Shaping a nanobody to the helical surface of YdfA

A protein surface that mixes hydrocarbon with charge poses a chemical problem: covering its nonpolar groups is favorable, but stripping water from the charges beside them is costly. The mostly helical site considered here, on the YdfA protein of Enterobacterales, sets leucines and other nonpolar residues alongside arginine, glutamate and lysine.

The target sequence is: MDEKEVNFSLSYEQLTRIAEERIRECNLDKNGYLYGRELEKASALLLFWHRLAISGYTRVTGNERVEADLARLKALIVGKEV

The starting nanobody, of 119 residues, is: QWQLVESGGGLVQAGGSLRLSCTASGFPVGDYVMGWYRQTAGNEREWVAFILPLDITAYADSVKGRFTISRDNAKNTVYLQMNSLKPEDTAVYYCAAFVTRGGRKYDYWGQGTPVTVSS

The two are predicted to dock like this:
Amino acid sequence: MDEKEVNFSLSYEQLTRIAEERIRECNLDKNGYLYGRELEKASALLLFWHRLAISGYTRVTGNERVEADLARLKALIVGKEV
Amino acid sequence: QWQLVESGGGLVQAGGSLRLSCTASGFPVGDYVMGWYRQTAGNEREWVAFILPLDITAYADSVKGRFTISRDNAKNTVYLQMNSLKPEDTAVYYCAAFVTRGGRKYDYWGQGTPVTVSS
């Protein structure tokens, strides 16, 4: 009694765009008391995206693009450090 | 039960250093957003530094370059290394964790550790 596996596809670009949109919806204004809570939301989104990105990636060598997008999304959350 | 306990506060001269510790029980510090807030009399608590999973850190502009947040997962402890202290850093420092579990939001706070920086 096996249920048939349902397959769907998102391009890497679609996945990353969706994650970026959700992160930008967080109020990452460094203003006051609520910043820690907004960071928690953004952190959860980033971790989920990263897990999916590395799980779905099939290339044989390291993926500079995933590393670059990770760095870009980190900077979106906390800004670039000097 | 989930708890945070701060230590390491005290009296120090301007220009000096202190290291604050925040030991968690009941949960692993590496899985959650952890940070430090501080509060002076008559004011709201203000955030100082955060450490997120994947070693993402954030600092308030007033402490950048002087304070460093880190964690030791084996000791289940988050640290705030405070260097080049100024009298303006005088406050009660609170450790915080921001958690969502079971669809509910939980903000955990320690009891606070006082820091006094004398001129």
């Amino acid at each position: 009694m096996d249920e048939k596996e349902v397959n769907f596809s998102l391009s890497y670009e679609q996945l990353t765009r969706i994650a970026e949109e959700r992160i930008r919806e967080c109020n990452l204004d460094k203003n006051g008391y609520l910043y820690g809570r907004e960071l928690e939301k953004a952190s959860a989104l980033l971790l989920f995206w990263h897990r999916l990105a590395i799980s779905g990636y099939t290339r044989v060598t390291g993926n500079e693009r995933v590393e670059a997008d990770l760095a870009r999304l980190k900077a979106l959350i906390v800004g670039k450090e000097v | 039960q989930w708890q945070l306990v701060e230590s390491g506060g005290g009296l120090v001269q301007a220009g000096g250093s202190l290291r604050l510790s925040c030991t968690a029980s009941g949960f692993p510090v590496g899985d959650y957003v952890m940070g430090w807030y501080r509060q002076t009399a008559g004011n709201e608590r203000e955030w100082v530094a955060f450490i997120l999973p994947l070693d993402i850190t954030a600092y308030a502009d007033s402490v950048k370059g002087r304070f460093t947040i880190s964690r030791d997962n084996a000791k289940n402890t988050v640290y705030l290394q405070m260097n080049s202290l100024k009298p303006e850093d005088t406050a009660v420092y609170y450790c915080a964790a921001f958690v969502t579990r079971g669809g509910r939001k939980y903000d955990y706070w320690g009891q606070g550790t006082p820091v006094t920086v004398s001129s």

All structures and outcomes here come from computational prediction, not measurement. Each candidate is made from, and compared with, the best design so far, called the incumbent. Numbering is sequential along each chain, not by antibody convention. Target residues are labelled as such; all others belong to the nanobody, whose binding loops are CDR1, CDR2 and CDR3.

The p.Tyr59Pro and p.Phe98Glu mutations compromise predicted affinity for the target. In the starting design, Tyr59 of CDR2 only grazes target Lys30, whereas Phe98 of CDR3 lies against target Gly36, Arg37 and Glu40. The candidate has no reliable binding geometry, perhaps because a carboxylate replaces a ring beside an acidic residue, although proline may also distort the backbone.

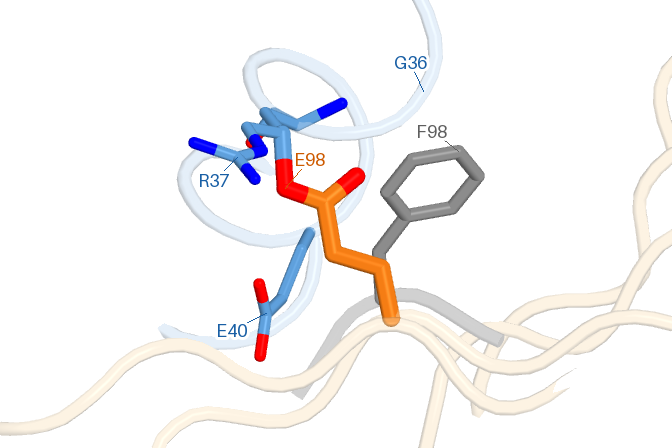
The p.Phe98Glu mutation, with the old side chain gray, the new one orange, and target Gly36, Arg37 and Glu40 blue. Dashes in these pictures mark polar contacts in a single prediction; the text counts only contacts that most of the models share.

The candidate carrying p.Phe98Asn and p.Tyr106Asp is predicted to underperform the incumbent greatly. It replaces both the Phe98 ring and a CDR3 residue that makes a backbone hydrogen bond with target Arg37. No dependable complex emerges, and two small polar side chains may leave the loop poorly supported.

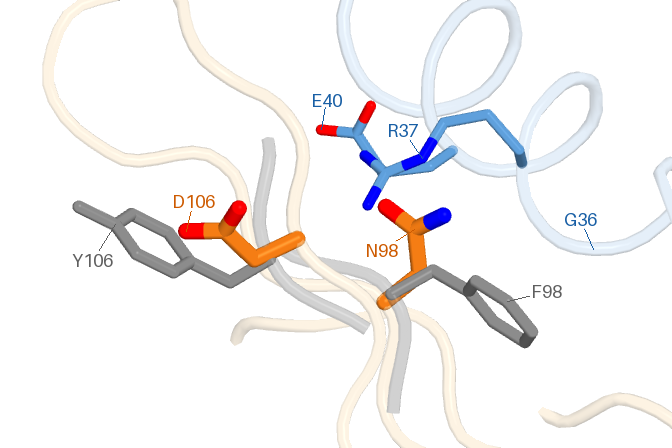
The p.Phe98Asn and p.Tyr106Asp mutations, overlaid on the earlier pose, with target Gly36, Arg37 and Glu40.

In silico, p.Tyr32His with p.Leu54Phe should raise affinity. Leu54 of CDR2 touches only target Leu47, but phenylalanine reaches target Leu46, Leu47, His50, Leu70 and Lys74, and makes a backbone hydrogen bond with that lysine. Position 32 of CDR1 has no stable contact before or after, so fuller coverage of this largely nonpolar patch is the likelier explanation. Although framework Tyr37 loses its contacts with target Tyr33, both mutations are carried forward.

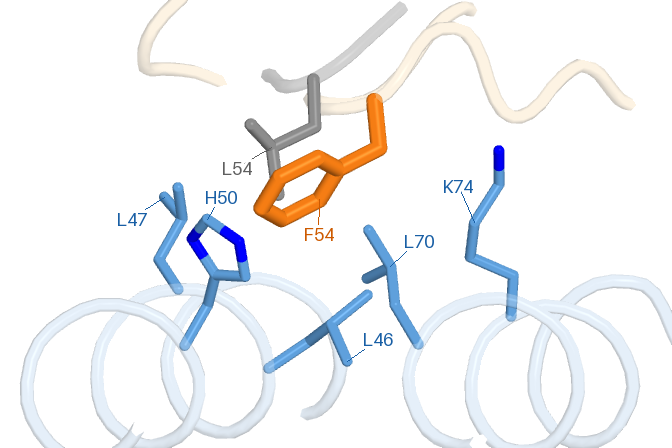
The p.Leu54Phe mutation with target Leu46, Leu47, His50, Leu70 and Lys74.

The p.Ile56Leu and p.Thr100Met mutations weaken predicted binding. In CDR2, Leu56 keeps target Lys74 and Val78 but loses target Ile77. In CDR3, Met100 merely brushes target Glu40, to which threonine donates a hydrogen bond. These losses apparently outweigh gains elsewhere, including a salt bridge from Asp61 to target Lys30, and the incumbent stands.

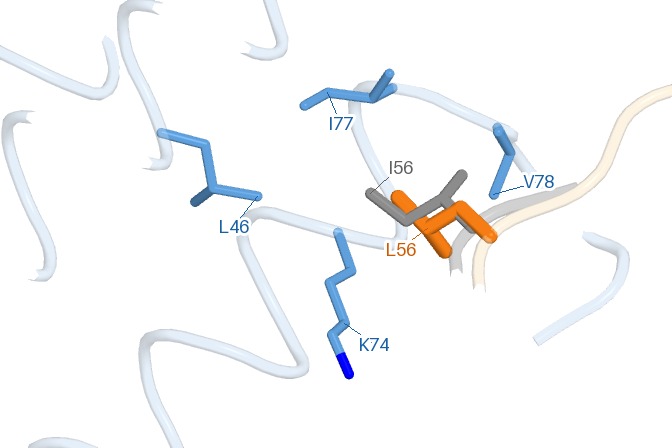
The p.Ile56Leu mutation with target Leu46, Lys74, Ile77 and Val78.

With p.Phe50Trp and p.Tyr59Leu, the candidate falls far below the incumbent in prediction. Phe50 of CDR2 rests on target Tyr35, Gly36 and Leu39, and the incumbent's Tyr59 makes a backbone hydrogen bond with target Lys30. The candidate cannot be placed with confidence. Tryptophan may be too bulky here, but its effect is inseparable from that of leucine.

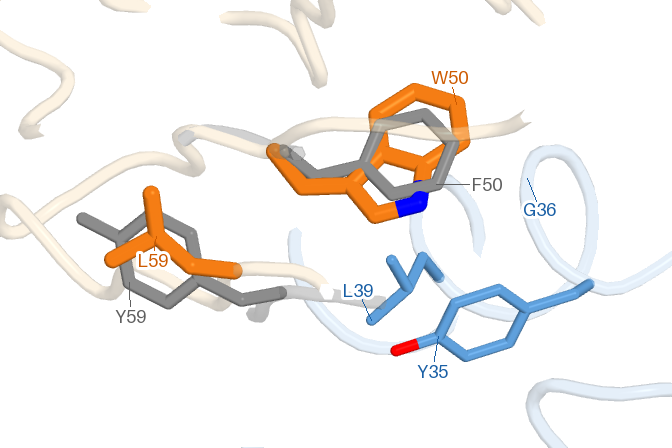
The p.Phe50Trp and p.Tyr59Leu mutations with target Tyr35, Gly36 and Leu39.

By computation, p.Phe98Glu with p.Val99Glu should lower affinity sharply. The Phe98 ring is removed along with its neighbor, which makes a backbone hydrogen bond with target Arg37. That arginine might seem to invite acids, but target Glu40 lies a helical turn away and could repel them. No trustworthy structure is available to check this.

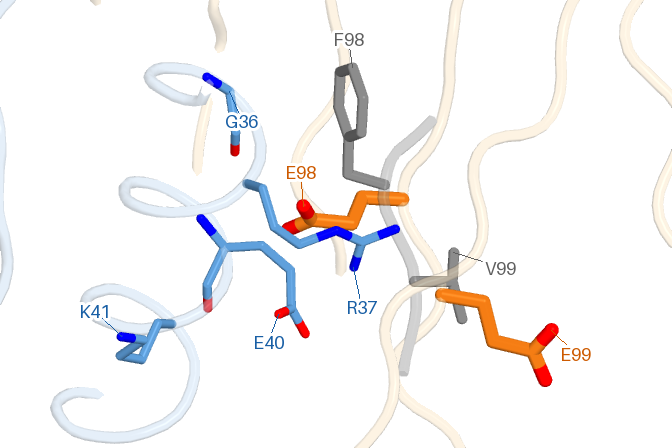
The p.Phe98Glu and p.Val99Glu mutations, overlaid on the earlier pose, with target Gly36, Arg37, Glu40 and Lys41.

The p.Thr100Ile and p.Tyr106Asn mutations reduce modelled affinity. Isoleucine touches target Glu40 but lacks threonine's hydrogen-bonding hydroxyl, and Asn106 loses the backbone bond with target Arg37. Val99 and Lys105 also release that arginine, which suggests a general loosening of CDR3.

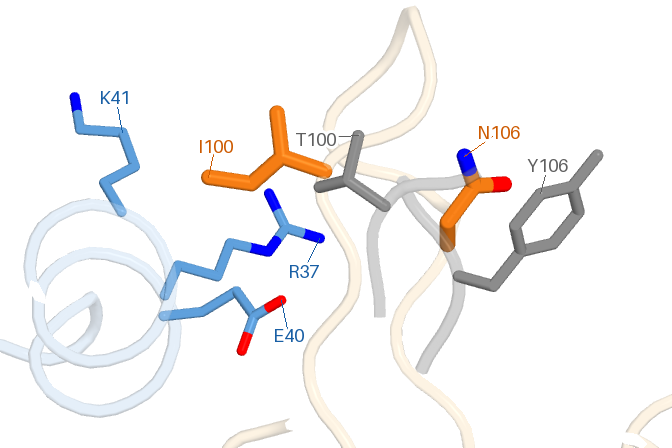
The p.Thr100Ile and p.Tyr106Asn mutations with target Arg37, Glu40 and Lys41.

The pair p.Val33Ile and p.Tyr106Ser is predicted to trail the incumbent by a wide margin. Val33 of CDR1 fits against target Leu39 and Glu40, where an extra carbon may cause crowding, while serine may support CDR3 less well than tyrosine. The candidate's position on the target is uncertain.

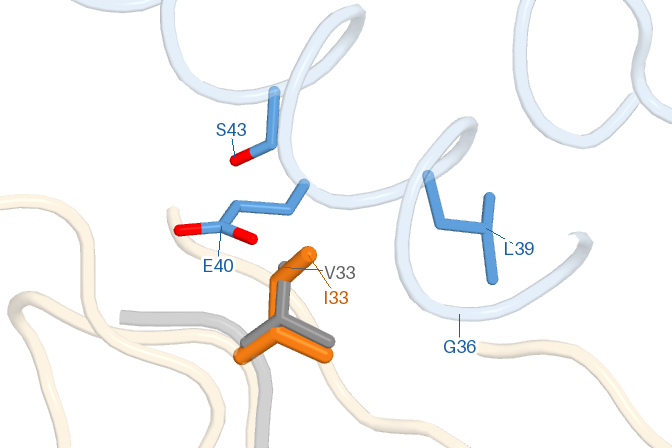
The p.Val33Ile mutation with target Gly36, Leu39, Glu40 and Ser43.

In silico, p.Tyr59Trp with p.Phe98Asp should greatly lower affinity. No convincing complex forms. Target Gly36, having no side chain, offers a flat surface suited to a ring, which a short, charged aspartate would cover poorly. Tryptophan may also disturb the backbone bond with target Lys30.

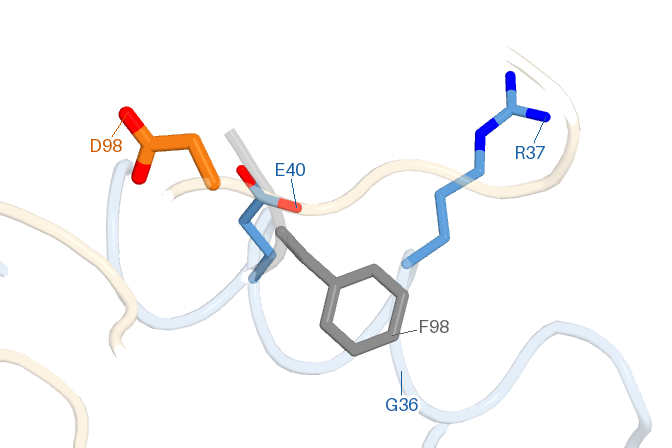
The p.Phe98Asp mutation with target Gly36, Arg37 and Glu40.

The p.Val33Gln and p.Lys105Trp mutations severely compromise expected affinity. A longer, polar side chain replaces the valine beside target Leu39, and a rigid ring system replaces the flexible CDR3 lysine lying against target Arg37. Either could spoil the fit, and the modelled complex is too uncertain to say which.

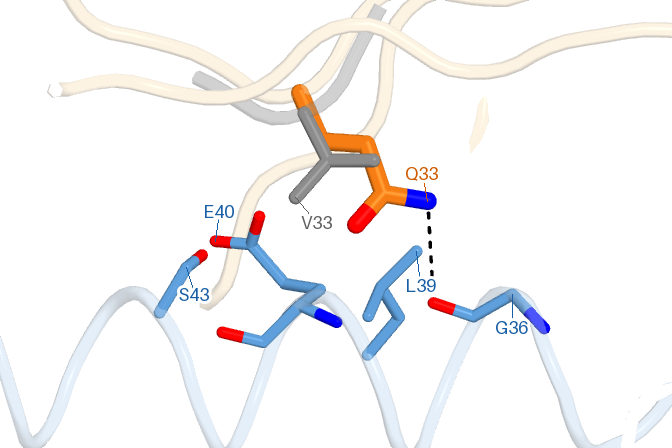
The p.Val33Gln mutation with target Gly36, Leu39, Glu40 and Ser43.

The candidate with p.Pro53Gln and p.Val99Asn is computed to stand far behind the incumbent. In CDR2, Gln53 trades proline's contact with target Leu47 for hydrogen bonds to target Ser43. Asn99 loses the backbone bond with target Arg37, and Thr100 its bond to target Glu40. New hydrogen bonds largely replace bonds to water, so they may not repay such losses.

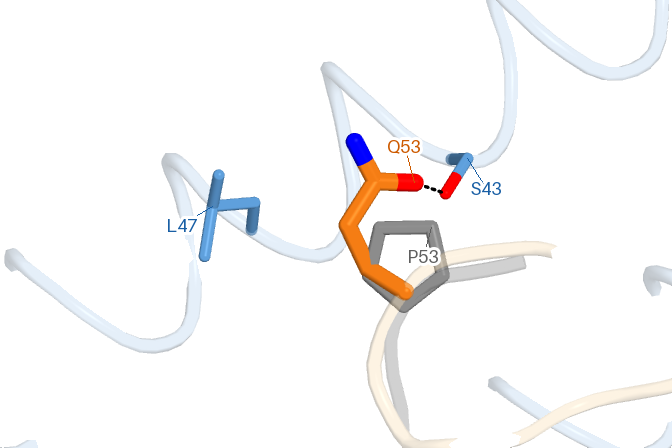
The p.Pro53Gln mutation with target Ser43 and Leu47.

By computation, p.Thr100Met with p.Lys105Leu should raise affinity. Met100 gives up threonine's hydroxyl but lies along target Glu40, Lys41 and Ala44, with a backbone hydrogen bond to the glutamate. Leu105 keeps target Arg37 and adds target Glu40, which also gains hydrogen bonds from His32 and the Val33 backbone.

The nonpolar side chains plausibly cover the carbon stems of these charged residues while other groups satisfy the carboxylate. Methionine makes little contact in the earlier candidate that retains Lys105, so its value seems to depend on its neighbors. Both mutations join the incumbent.

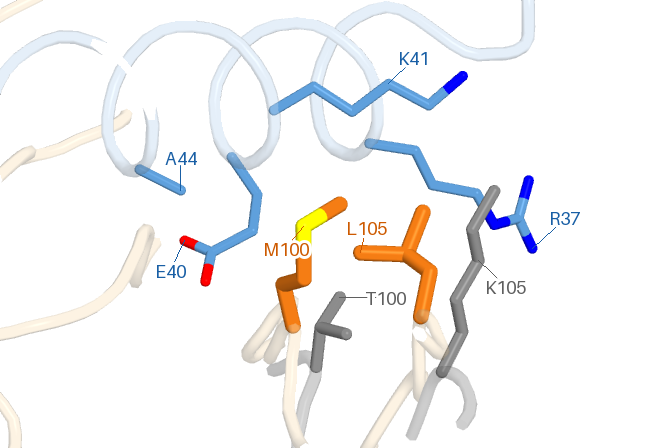
The p.Thr100Met and p.Lys105Leu mutations with target Arg37, Glu40, Lys41 and Ala44.

The p.Pro53Asn and p.Phe54Asn mutations sharply reduce predicted affinity. Small amides replace both rings resting on target Leu47, and no reliable arrangement is found. The leucine-rich patch probably loses its cover, and CDR2 may also lose the rigidity that proline supplies.

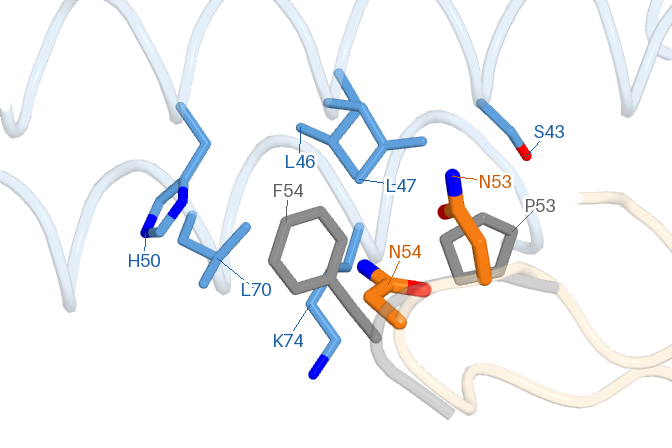
The p.Pro53Asn and p.Phe54Asn mutations, overlaid on the earlier pose, with target Ser43, Leu46, Leu47, His50, Leu70 and Lys74.

The pair p.Asp31Asn and p.Leu105Asp is predicted to underperform the incumbent greatly. Position 31 of CDR1 is peripheral in both designs. Asp105 touches target Arg37 without forming a salt bridge and loses target Glu40, as do the packing of His32 and Phe98 and the backbone bond of Met100. Repulsion between the two carboxylates is a reasonable inference.

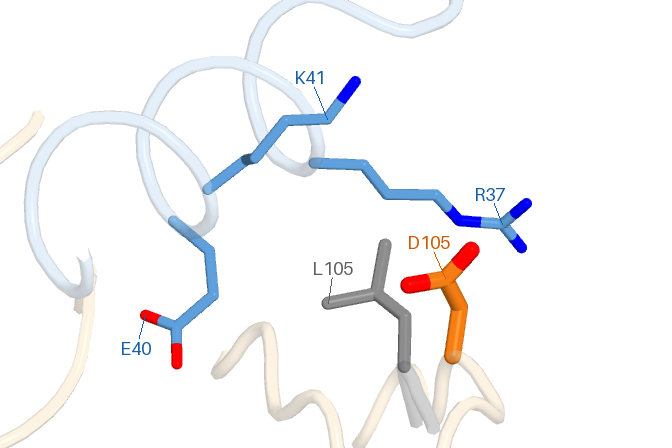
The p.Leu105Asp mutation with target Arg37, Glu40 and Lys41.

In silico, p.Ile56Leu with p.Ala58Val should raise affinity. Ala58 of CDR2 scarcely reaches target Tyr35 and Val78, whereas valine sits against both. Leu56 preserves the contacts with target Lys74 and Val78, though Phe54 loses its backbone bond. Filling a small nonpolar gap at position 58 is the likely benefit, but valine is never tested alone. Both mutations are kept.

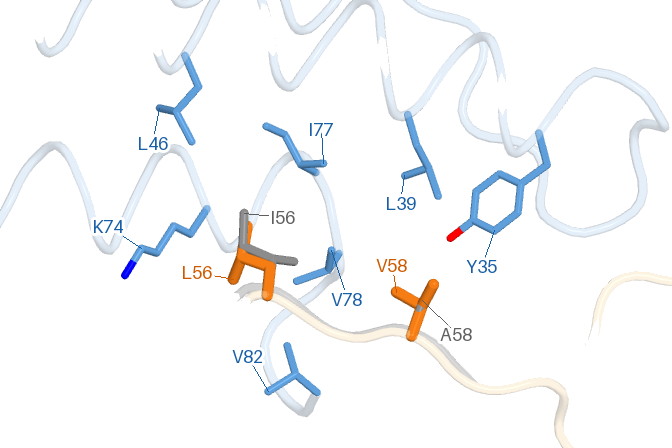
The p.Ile56Leu and p.Ala58Val mutations with nearby target residues, including Tyr35, Lys74, Ile77 and Val78.

The p.Val99Thr and p.Asp107Leu mutations compromise modelled affinity. Position 99 only skims target Glu40 in either form. Asp107 of CDR3, however, forms a salt bridge with target Arg37, and leucine makes no lasting contact in its place. The missing charge pair probably contributes, as may Met100's reduced contact with target Glu40 and Ala44.

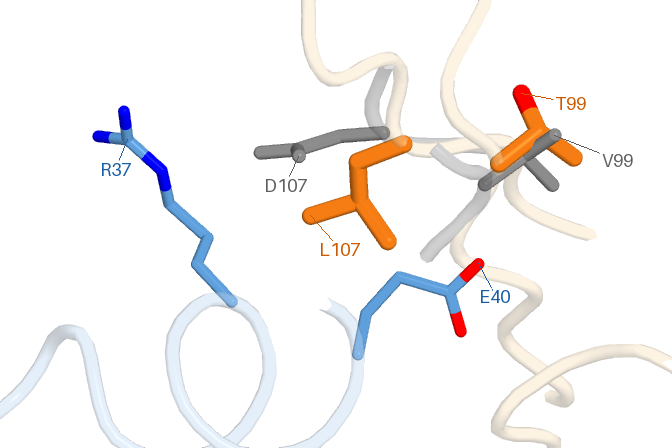
The p.Val99Thr and p.Asp107Leu mutations with target Arg37 and Glu40.

With p.Phe50Asn and p.Pro53His, the candidate is predicted to fall far short of the incumbent. Asn50 retains target Leu39 but uncovers target Tyr35 and Gly36. His53 adds hydrogen bonds to target Ser43, yet His32 loses its bond to target Glu40, and framework Trp47 its bond to the backbone of target Lys30. Again, added polar contacts seem unable to offset a poorer fit.

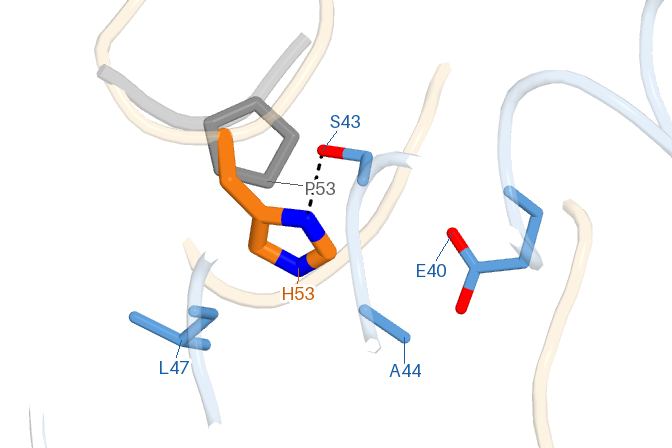
The p.Pro53His mutation with target Glu40, Ser43, Ala44 and Leu47.

By computation, p.Asp31Glu with p.Val58Tyr should lower affinity greatly. Glu31 remains peripheral, while Tyr58 keeps valine's partners and adds a hydrogen bond to target Lys30, whose packing against Trp47 is lost. Crowding is possible, but the contacts do not explain so large a decline.

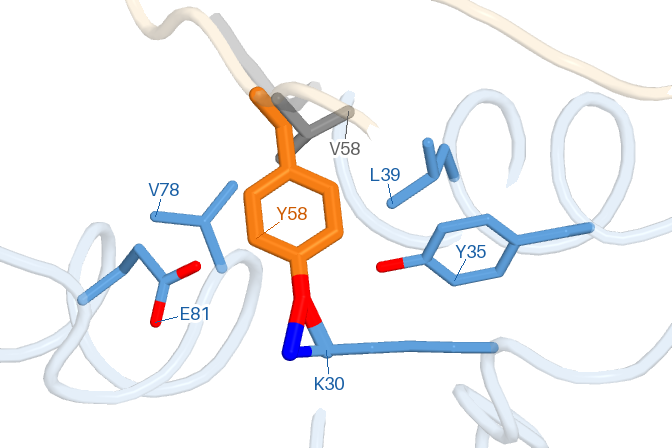
The p.Val58Tyr mutation with target Lys30, Tyr35, Leu39, Val78 and Glu81.

The best design overall therefore carries p.Tyr32His, p.Leu54Phe, p.Ile56Leu, p.Ala58Val, p.Thr100Met and p.Lys105Leu. Its interface is modelled with confidence, and it is predicted to outperform the starting nanobody by a wide margin.

Its sequence is: QWQLVESGGGLVQAGGSLRLSCTASGFPVGDHVMGWYRQTAGNEREWVAFILPFDLTVYADSVKGRFTISRDNAKNTVYLQMNSLKPEDTAVYYCAAFVMRGGRLYDYWGQGTPVTVSS

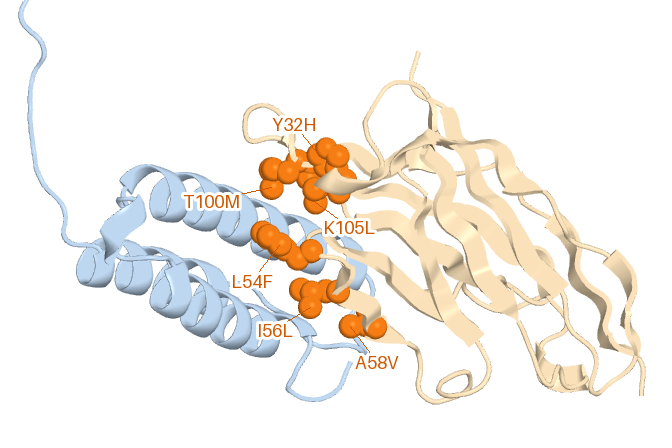
The whole final complex, with the target pale blue, the nanobody pale orange and the mutated side chains as orange spheres.

On the nonpolar part of this site, the predictions favor a closely fitted hydrophobic CDR2. Phe50 covers target Tyr35, Gly36 and Leu39, while Pro53 and the broad ring of Phe54 occupy the patch around target Leu47. Aliphatic side chains at 56 and 58 meet target Val78, with valine an apparently suitable size at 58. Nearby, compact Val33 touches target Leu39, and framework Trp47 holds target Lys30 and Tyr35.

Around target Arg37 and Glu40, the predictions favor nonpolar cover from Phe98, Met100 and Leu105, together with well-placed polar partners: Asp107 for the arginine, and His32 and backbone groups for the glutamate. They disfavor acids at 98 or 105, polar replacements for the rings at 50, 53, 54 and 98, extra bulk at 33 or 50, tyrosine at 58, and loss of Tyr106 or Asp107. Because every candidate changes two residues, each of these single-position preferences remains an inference.